The target is a bacterial thioredoxin domain-containing protein, possibly just one domain of it.

Target sequence: MIPDYTESNFAGIEHGNGVAVIRFHAPWCEPCRRSEHLFDEAVTLFPAAVRAGKVNVMQAPVLAAKYAVWGLPVVLIFKDGREFARISGPQTASVFGEAVHDALL

Starting antibody Fv, numbered sequentially along each chain: VH: QVQLVQSGAEVKKPGASVKVSCKASGYTFTDLYIHWVRQAPGQGLEWMGWIYPIIGVTNYAQKFQGRVTMTRDTSISTAYMELSRLRSDDTAVYYCARQGGGWDSPAAKALAYWGQGTLVTVSS VL: DIQMTQSPSSLSASVGDRVTITCRASQSVYNMLNWYQQKPGKAPKLLIYAASNLQSGVPSRFSGSGSGTDFTLTISSLQPEDFATYYCQQSYSSTLTFGQGTKVEIK

Computed backbone of the complex, before any changes:
Amino acid sequence: MIPDYTESNFAGIEHGNGVAVIRFHAPWCEPCRRSEHLFDEAVTLFPAAVRAGKVNVMQAPVLAAKYAVWGLPVVLIFKDGREFARISGPQTASVFGEAVHDALL
Amino acid sequence: QVQLVQSGAEVKKPGASVKVSCKASGYTFTDLYIHWVRQAPGQGLEWMGWIYPIIGVTNYAQKFQGRVTMTRDTSISTAYMELSRLRSDDTAVYYCARQGGGWDSPAAKALAYWGQGTLVTVSS
Amino acid sequence: DIQMTQSPSSLSASVGDRVTITCRASQSVYNMLNWYQQKPGKAPKLLIYAASNLQSGVPSRFSGSGSGTDFTLTISSLQPEDFATYYCQQSYSSTLTFGQGTKVEIK
């Protein structure tokens, strides 16, 4: 299962090493609902060392604001605890895979 | 009831800066985004950016990047928008606006509550 | 940025007319489109959010429809207080953009 993050448990992402791929979404967000399966599929294809997670902005509004999240969905890629890239809107698994590949280099 | 009250009209010369205030009441000021939108005379609405008051994070429209600064004072429930290096085409009514609610509904992405507007005139 | 184009720029109508205003986005914004009404000298007033949801306190003669790139605001029977300028606005992207406005005038 892809873990859920809020302000209370996100420190492992911000202070960790390696690559983490974090999806911000809301339940009422139509493009979020339509594209969730594409993200879930992409996660199954990531190397085992890559962490994946989700942030429901209803449950984590301060975390969303910290990363200037307004448009949804958005996927942030962290490298060694810092934002490396961000991918806006619904995207295919290949887009996520390419961005993860770039972060691992 | 939610109310946003803005500072009064200002007249500025080109090259100056202006700082417009927006005092919020009727809700918890730190919980919700404040947006700034301007409207030149006879023209449409132009979004400038937002601030999230609890942590002071901002997001600016690219057109204003480098000239706009949005801040807040949480102790007096007031948001500020400062625009520097003014020019004549910055003459406009400047509005603050609050999102329709928190992230629990799509109304979060709409501007439901507006200040009365502040006219800023930039002339030589 | 996502460009929002309204049509028409202005129209003249009589009380009781059915009025239709369209808004086109330069790329899909899904259902993330809002409509506002503005009268001279006043701040905008939210009418519709998320394409079709009526804001509290807005009369039921206002309705919104569409998704993706094409959206419509409909006033089923125009009232004297409805002569105003109407704006669409997308909220899908990280930046907000408004249409150029549609002025509804007395015929």
């Amino acid at each position: 299962m892809i873990p859920d993050y809020t302000e209370s448990n996100f420190a492992g992402i911000e202070h960790g090493n390696g690559v983490a791929v974090i999806r911000f979404h809301a339940p009422w967000c139509e493009p979020c609902r339509r594209s969730e399966h594409l993200f879930d599929e992409a996660v199954t294809l990531f190397p085992a060392a890559v962490r994946a997670g989700k942030v429901n902005v209803m449950q984590a509004p301060v975390l969303a604001a910290k990363y200037a999240v307004w448009g949804l969905p958005v996927v942030l890629i962290f490298k060694d605890g810092r934002e490396f890239a961000r991918i806006s809107g619904p995207q295919t698994a290949s887009v996520f895979g390419e961005a993860v590949h770039d972060a691992l280099l | 009831q939610v109310q946003l009250v803005q500072s009064g009209a200002e007249v500025k010369k080109p090259g100056a800066s202006v700082k417009v205030s927006c005092k919020a009441s009727g809700y918890t000021f730190t919980d919700l985004y404040i947006h700034w939108v301007r409207q030149a005379p006879g023209q449409g609405l132009e979004w400038m950016g937002w601030i999230y008051p609890i942590i002071g994070v901002t997001n600016y429209a690219q057109k204003f990047q480098g000239r706009v600064t949005m801040t807040r004072d949480t102790s007096i429930s007031t948001a500020y928008m400062e625009l520097s290096r003014l020019r004549s085409d910055d003459t406009a009514v400047y509005y603050c606006a609050r999102q329709g609610g928190g992230w629990d509904s799509p109304a979060a992405k709409a501007l439901a509550y507006w200040g009365q507007g502040t006219l800023v005139t930039v002339s030589s | 940025d996502i460009q929002m184009t309204q049509s028409p720029s202005s129209l003249s109508a009589s009380v009781g007319d059915r009025v239709t205003i369209t808004c086109r986005a330069s790329q899909s914004v899904y259902n993330m489109l809002n409509w506002y009404q503005q009268k001279p000298g006043k701040a905008p007033k939210l009418l519709i959010y998320a394409a079709s949801n009526l804001q509290s306190g807005v009369p039921s003669r206002f309705s919104g429809s569409g998704s993706g790139t094409d959206f419509t605001l409909t006033i089923s029977s125009l009232q004297p207080e409805d002569f105003a300028t109407y704006y669409c606005q997308q909220s899908y992207s990280s930046t907000l953009t408004f249409g150029q406005g549609t002025k509804v005038e007395i015929k």

Every structure and outcome here comes from computed models of the complex, and none has been measured.

Round 1 makes heavy-chain Tyr52Phe + Ser105Leu. Tyr52, in CDR-H2, rests against the target's Val62 and Ala65, while Ser105, in CDR-H3, only grazes the target's Trp28. Predicted binding is sharply reduced. The variant has no reliable docked position, so there are no new contacts to inspect. Both mutations remove a hydroxyl and the second adds bulk, but their effects can't be separated. The starting design remains the incumbent, meaning the best design so far.

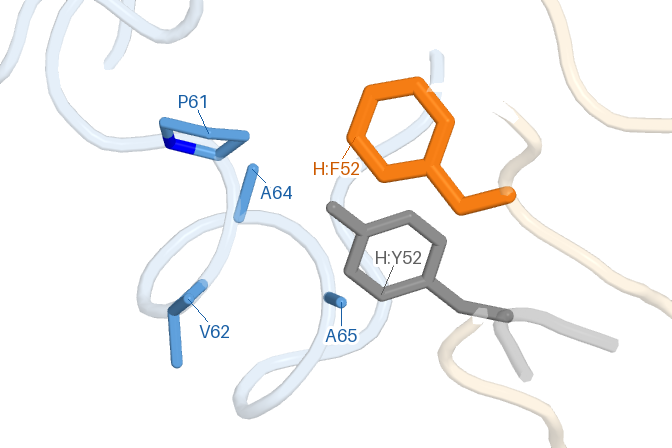
Heavy-chain Tyr52Phe near the target's Val62 and Ala65, with the old side chain in gray, the new one in orange and target residues in blue. The close-ups each come from a single predicted structure, whose polar contacts are dashed; some don't hold up in repeat predictions, and the text doesn't count them.

Round 2 tries heavy-chain Ser105Ala + light-chain Ser93Thr. Both serines are peripheral, with Ser105 brushing the target's Trp28 and Ser93, in CDR-L3, brushing its Trp70 and Gly71. Compared with the incumbent, predicted binding is greatly reduced, and the antibody can't be placed with confidence. Such faint contacts don't explain the loss. One of these serines may help shape its loop, a job that even a conservative replacement can disturb.

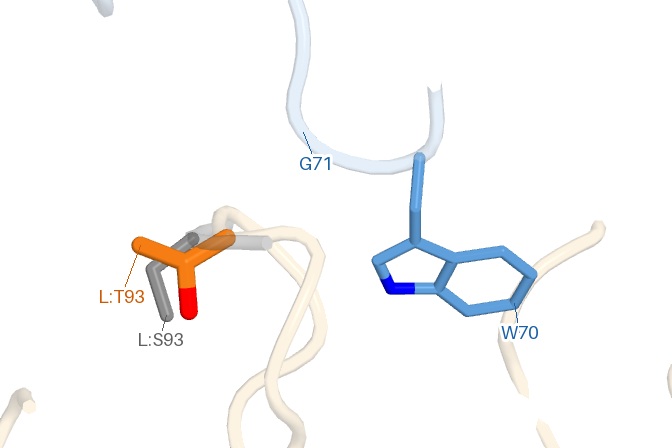
Light-chain Ser93Thr beside the target's Trp70 and Gly71, with the variant laid onto the earlier design's pose.

Round 3 changes two CDR-H3 residues with heavy-chain Trp103Leu + Lys109Thr. Trp103 lies against the target's Trp28, Val57, Met58, Pro61, Trp70 and Leu72, and its backbone hydrogen-bonds to Trp28. Lys109 lies along both target tryptophans and hydrogen-bonds to the backbone of Trp70. Predicted binding is reduced by a wide margin, with no dependable pose. Leucine probably can't cover the hydrophobic surface that an indole does, and threonine lacks lysine's reach. Either loss could be enough, and neither mutation is kept.

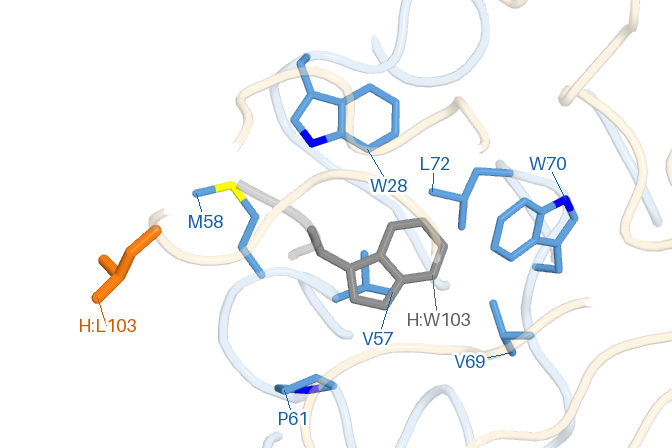
Heavy-chain Trp103Leu, overlaid on the earlier design's pose, among the target's Trp28, Val57, Met58, Pro61, Trp70 and Leu72.

Round 4 pairs heavy-chain Tyr33Phe + Trp103Val. Tyr33, in CDR-H1, leans on the target's Trp70 and hydrogen-bonds to the backbone of its Val69, and Trp103 occupies the hydrophobic patch just described. Here too predicted binding is heavily reduced, and the docking is uncertain. Phenylalanine has no hydroxyl to offer the target's backbone, and valine is smaller still than leucine. Both results at heavy-chain 103 fit a need for a large aromatic, though each comes with a second mutation.

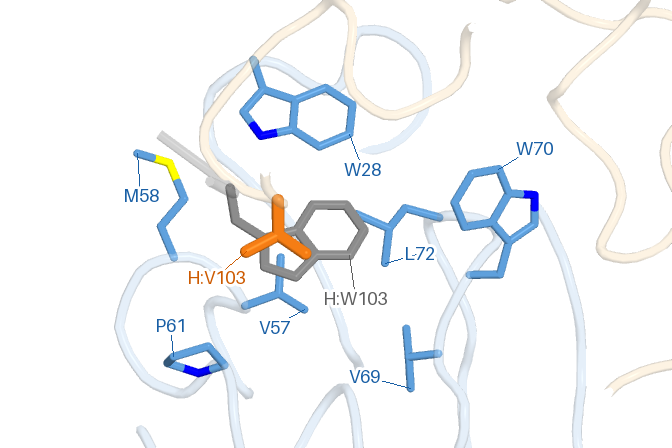
Heavy-chain Trp103Val with the target's Trp28, Val57, Met58, Pro61, Trp70 and Leu72.

Round 5 is a single mutation in CDR-H2, heavy-chain Val57Thr. The valine sits against the target's Ala65 and Ala68. Predicted binding is improved. Threonine keeps both contacts and adds a hydrogen bond to the backbone of Ala65. It has nearly the shape of valine, with a hydroxyl in place of one methyl, so the likely benefit is a new polar interaction at little cost in packing. This variant becomes the incumbent.

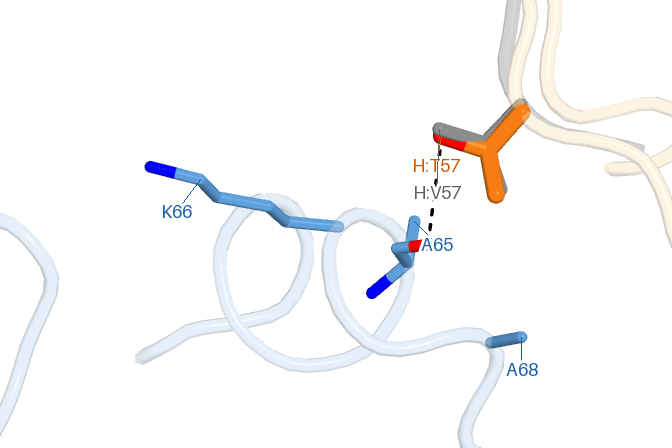
Heavy-chain Val57Thr next to the target's Ala65, Lys66 and Ala68.

Round 6 tests light-chain Ser93Met alone, replacing the serine that skims the target's Trp70 and Gly71. Against the new incumbent, predicted binding is reduced. Methionine makes only the same marginal contacts, and light-chain Tyr30 loses its packing against the target's Glu30. The longer side chain seems to find nothing to bury itself against and may nudge the neighboring loop. Ser93 stays.

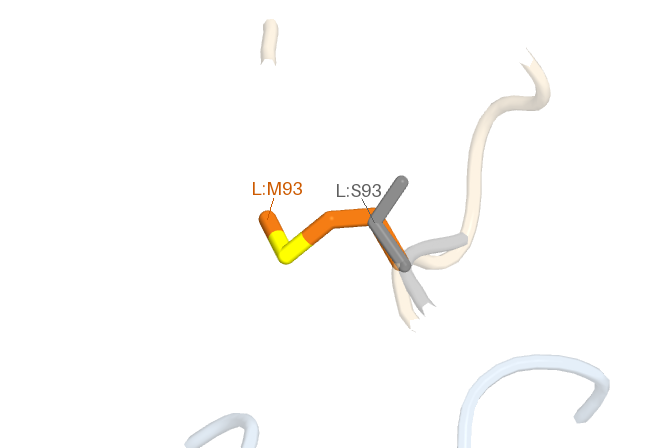
Light-chain Ser93Met, with no target residue close enough to be drawn.

Round 7 brings in light-chain Tyr30Thr + Ser94Asn. Tyr30, in CDR-L1, spreads across the target's Glu30, Pro31, Arg34 and Pro90, whereas Ser94, in CDR-L3, has only a glancing contact with its Trp70 and Gly71. The result is strongly reduced predicted binding, without a trustworthy model of the complex. Aromatic rings stack well on prolines, and threonine is probably too short to span that surface. The asparagine may contribute too.

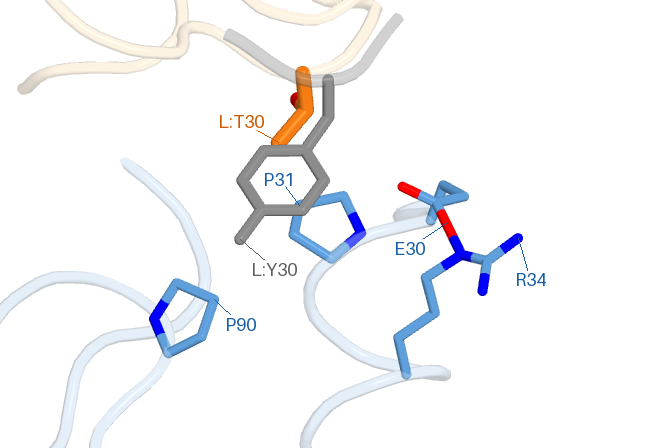
Light-chain Tyr30Thr facing the target's Glu30, Pro31, Arg34 and Pro90.

Round 8 makes heavy-chain Asp104Phe. This aspartate follows Trp103 in CDR-H3 and lightly touches the target's Trp28 and Met58. Predicted binding is much reduced, and no convincing pose emerges. With only one mutation, the loss belongs to this position. Although the nearby target residues are hydrophobic, a rigid ring here may crowd them or distort the loop that presents Trp103. The incumbent stands.

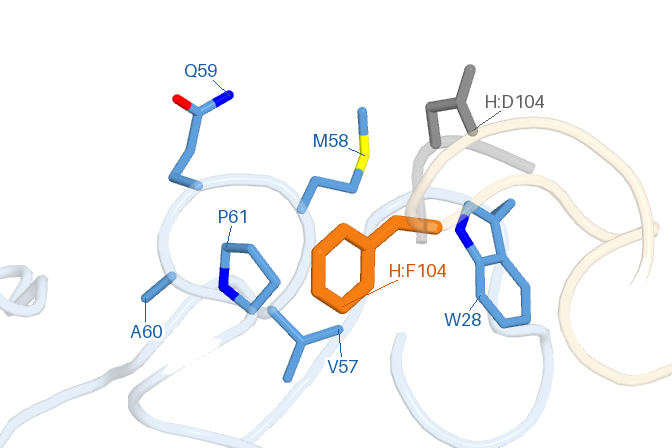
Heavy-chain Asp104Phe, superimposed on the earlier design's pose, near the target's Trp28, Met58 and Pro61.

Round 9 combines heavy-chain Ile54Gly + Asp104Ser. Ile54, in CDR-H2, just reaches the target's Val62, and Asp104 still sits at the edge of its Trp28 and Met58. Predicted binding is greatly improved. Gly54 has no stable contact with the target, Ser104 is as peripheral as the aspartate was, and heavy-chain Tyr52 no longer packs against the target's Val62. The contacts therefore don't account for the gain. Glycine might let the CDR-H2 turn relax, or serine might suit CDR-H3 better. Both go into the new incumbent, alongside Thr57.

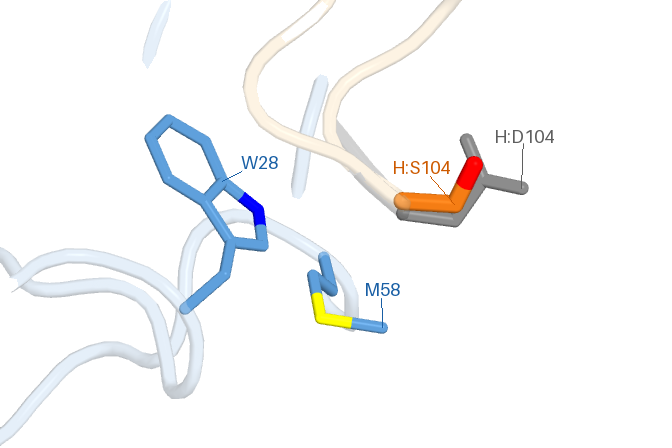
Heavy-chain Asp104Ser beside the target's Trp28 and Met58.

Round 10 tries light-chain Tyr30Gln + Tyr92Asn. In the incumbent, both tyrosines, from CDR-L1 and CDR-L3 respectively, lie against the target's Pro31 and Pro90. With this pair, predicted binding is severely reduced and the antibody's placement becomes unreliable. Small polar amides are probably poor substitutes for broad rings on a proline surface. That agrees with round 7, although it doesn't say which tyrosine matters more.

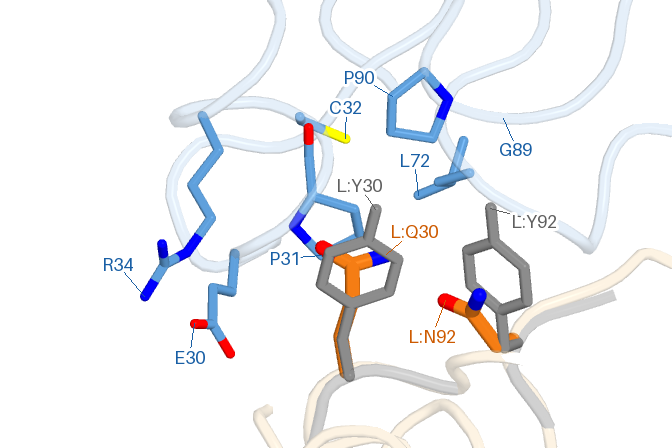
Light-chain Tyr30Gln + Tyr92Asn, laid onto the earlier design's pose, around the target's Pro31, Arg34 and Pro90.

Round 11 introduces heavy-chain Tyr52Arg + light-chain Ser93Arg. Tyr52 now rests on the target's Ala65, and Ser93 remains at the fringe of its Trp70 and Gly71. Predicted binding is reduced substantially, again with no credible docking. Each arginine would bring a long, charged side chain to a largely nonpolar spot with no obvious acidic partner. Since the milder replacements at these positions also came in poorer variants, charge may be only part of the explanation.

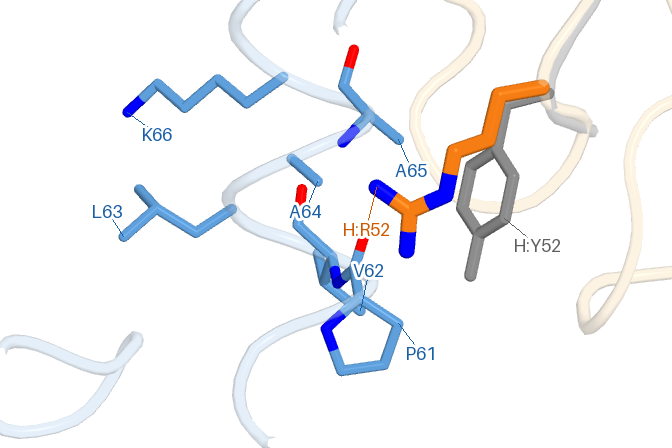
Heavy-chain Tyr52Arg, placed on the earlier design's pose, near the target's Val62, Ala65 and Lys66.

Round 12 makes heavy-chain Ile55Thr + Ser104Thr. Ile55, in CDR-H2, packs against the target's Ala65 and Lys66, while Ser104 grazes its Trp28 and Met58. Relative to the incumbent, predicted binding is reduced. Thr55 only brushes the target's Val62 and Ala65, and Thr104 keeps the same faint contacts as serine. Lost hydrophobic packing at 55 is the more visible explanation, though branching at 104 could also matter. Unlike threonine at heavy-chain 57, Thr55 gains no hydrogen bond to the target. Both mutations are dropped.

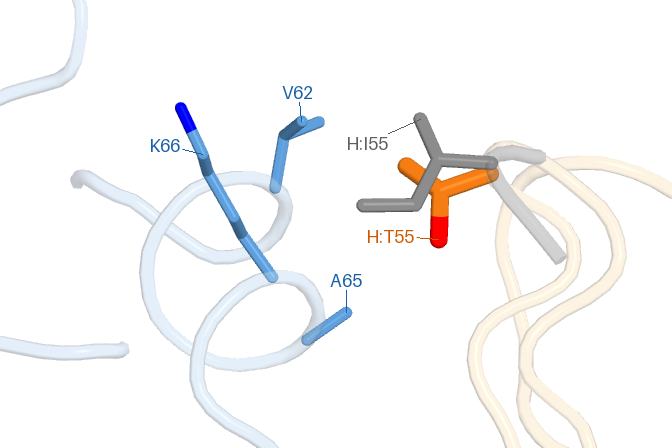
Heavy-chain Ile55Thr alongside the target's Val62, Ala65 and Lys66.

Round 13 tests heavy-chain Ser104Glu + light-chain Met32Glu. Ser104 has its light contact with the target's Trp28 and Met58, and Met32, in CDR-L1, packs against the target's Cys29 and Pro31. Predicted binding is improved, making this the incumbent. Glu104 stays peripheral, Glu32 only skims the target's Cys29, Pro31 and Leu72, and light-chain Tyr30 regains contact with the target's Arg34. Neither glutamate shows a salt bridge to the target, so the benefit may be indirect, perhaps through a better seating of Tyr30, and neither can be credited alone. The acceptance of glutamate at 104 also suggests that round 9's gain wasn't simply about removing a negative charge.

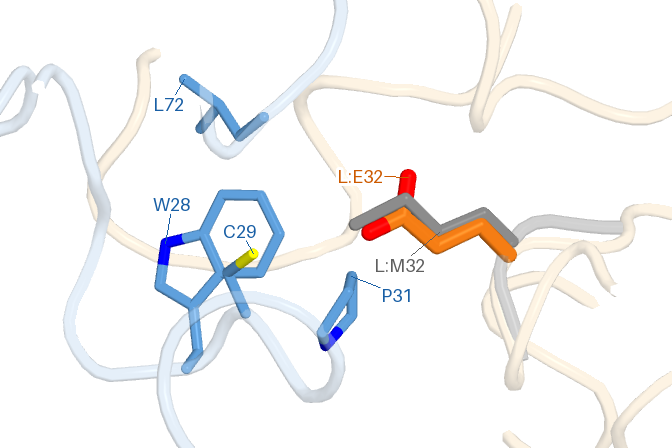
Light-chain Met32Glu near the target's Trp28, Cys29, Pro31 and Leu72.

Round 14 is heavy-chain Tyr33Trp on its own. The tyrosine still packs against the target's Trp70 and hydrogen-bonds to the backbone of its Val69. With the swap, predicted binding is reduced. Tryptophan keeps the Trp70 contact and reaches the target's Ala65, but the hydrogen bond disappears. The extra nonpolar surface apparently doesn't make up for a well-placed hydroxyl, so Tyr33 is retained.

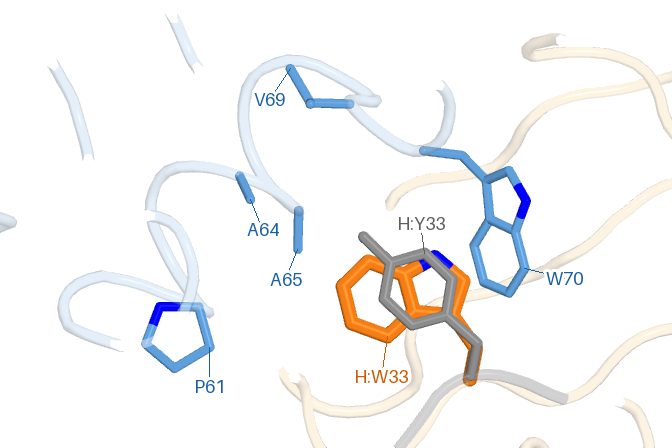
Heavy-chain Tyr33Trp among the target's Ala65, Val69 and Trp70.

Round 15 combines heavy-chain Tyr33Met + light-chain Ser91His. Tyr33 has the same contacts with the target's Val69 and Trp70, and Ser91, in CDR-L3, hydrogen-bonds through its backbone to that tryptophan. Predicted binding comes out reduced. His91 preserves the backbone bond, while Met33 packs against Trp70 but loses the bond to Val69. Histidine's bulk can't be ruled out, yet every replacement tried at heavy-chain 33 lacks the hydroxyl, which makes its loss a plausible common cause.

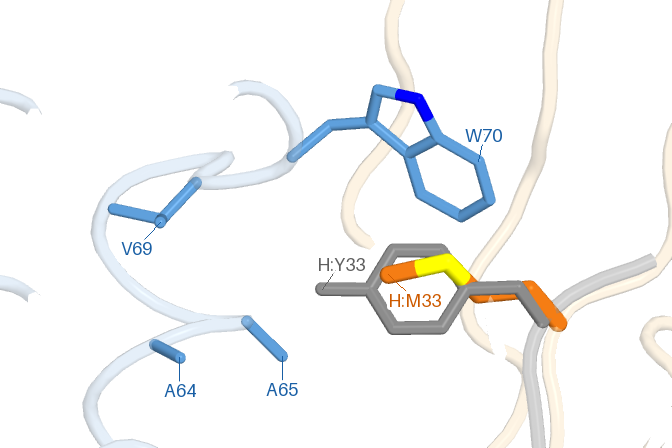
Heavy-chain Tyr33Met next to the target's Ala65, Val69 and Trp70.

Round 16 makes heavy-chain Ser105Phe + light-chain Tyr92Arg. Ser105 sits at the margin of the target's Trp28, and Tyr92 lies against its Pro31. Predicted binding is drastically reduced, and the complex has no well-defined arrangement. Phenylalanine may disturb CDR-H3, and arginine may cover the proline less well than tyrosine does. Neither position has been mutated alone, so the cause stays open and the incumbent is kept.

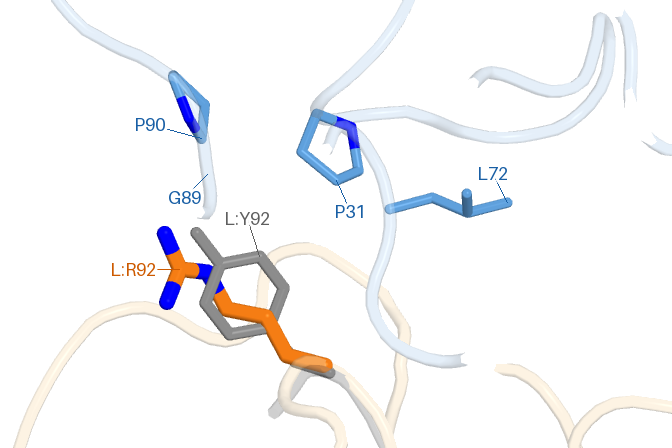
Light-chain Tyr92Arg, overlaid on the earlier design's pose, near the target's Pro31, Leu72 and Pro90.

The best design overall is the one from round 13, carrying heavy-chain Ile54Gly + Val57Thr + Asp104Glu and light-chain Met32Glu. Its interface is modelled with confidence, and its predicted binding is greatly improved over the start.

Final sequence: VH: QVQLVQSGAEVKKPGASVKVSCKASGYTFTDLYIHWVRQAPGQGLEWMGWIYPGIGTTNYAQKFQGRVTMTRDTSISTAYMELSRLRSDDTAVYYCARQGGGWESPAAKALAYWGQGTLVTVSS VL: DIQMTQSPSSLSASVGDRVTITCRASQSVYNELNWYQQKPGKAPKLLIYAASNLQSGVPSRFSGSGSGTDFTLTISSLQPEDFATYYCQQSYSSTLTFGQGTKVEIK

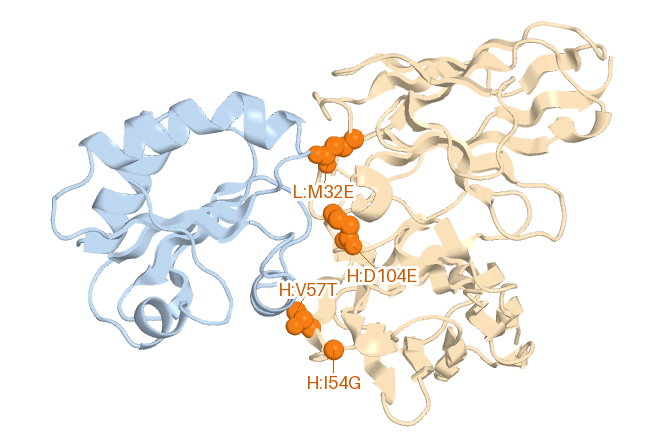
The whole final complex, with the target in pale blue, the antibody in pale orange and side chains that differ from the start as orange spheres.

For this target, the predictions favor an aromatic core around its Trp28 and Trp70. Heavy-chain Trp103 covers the hydrophobic patch there, Lys109 provides reach and a bond to the target's backbone, and Tyr33 supplies both a ring and a hydroxyl for the target's Val69. Heavy-chain His35, Trp50 and Pro106 and light-chain Leu96 also pack against these tryptophans but were never varied, while light-chain 91 contributes through its backbone.

Along the target's Val62 to Ala68, the models favor heavy-chain Tyr52, a hydrophobic Ile55 and a small hydrogen-bonding Thr57, which is the only gain traced to a single mutation. Over the target's Pro31 and Pro90, they favor the rings of light-chain Tyr30 and Tyr92. Glycine at heavy-chain 54, serine or glutamate at heavy-chain 104 and glutamate at light-chain 32 all appear in improved designs, though only as parts of pairs.

The predictions argue against shrinking the contact aromatics, giving up the hydroxyl at heavy-chain 33, or putting phenylalanine at heavy-chain 104. They also favor leaving the serines at heavy-chain 105 and light-chain 93 alone: these make little contact with the target, yet every variant that replaces one has reduced predicted binding.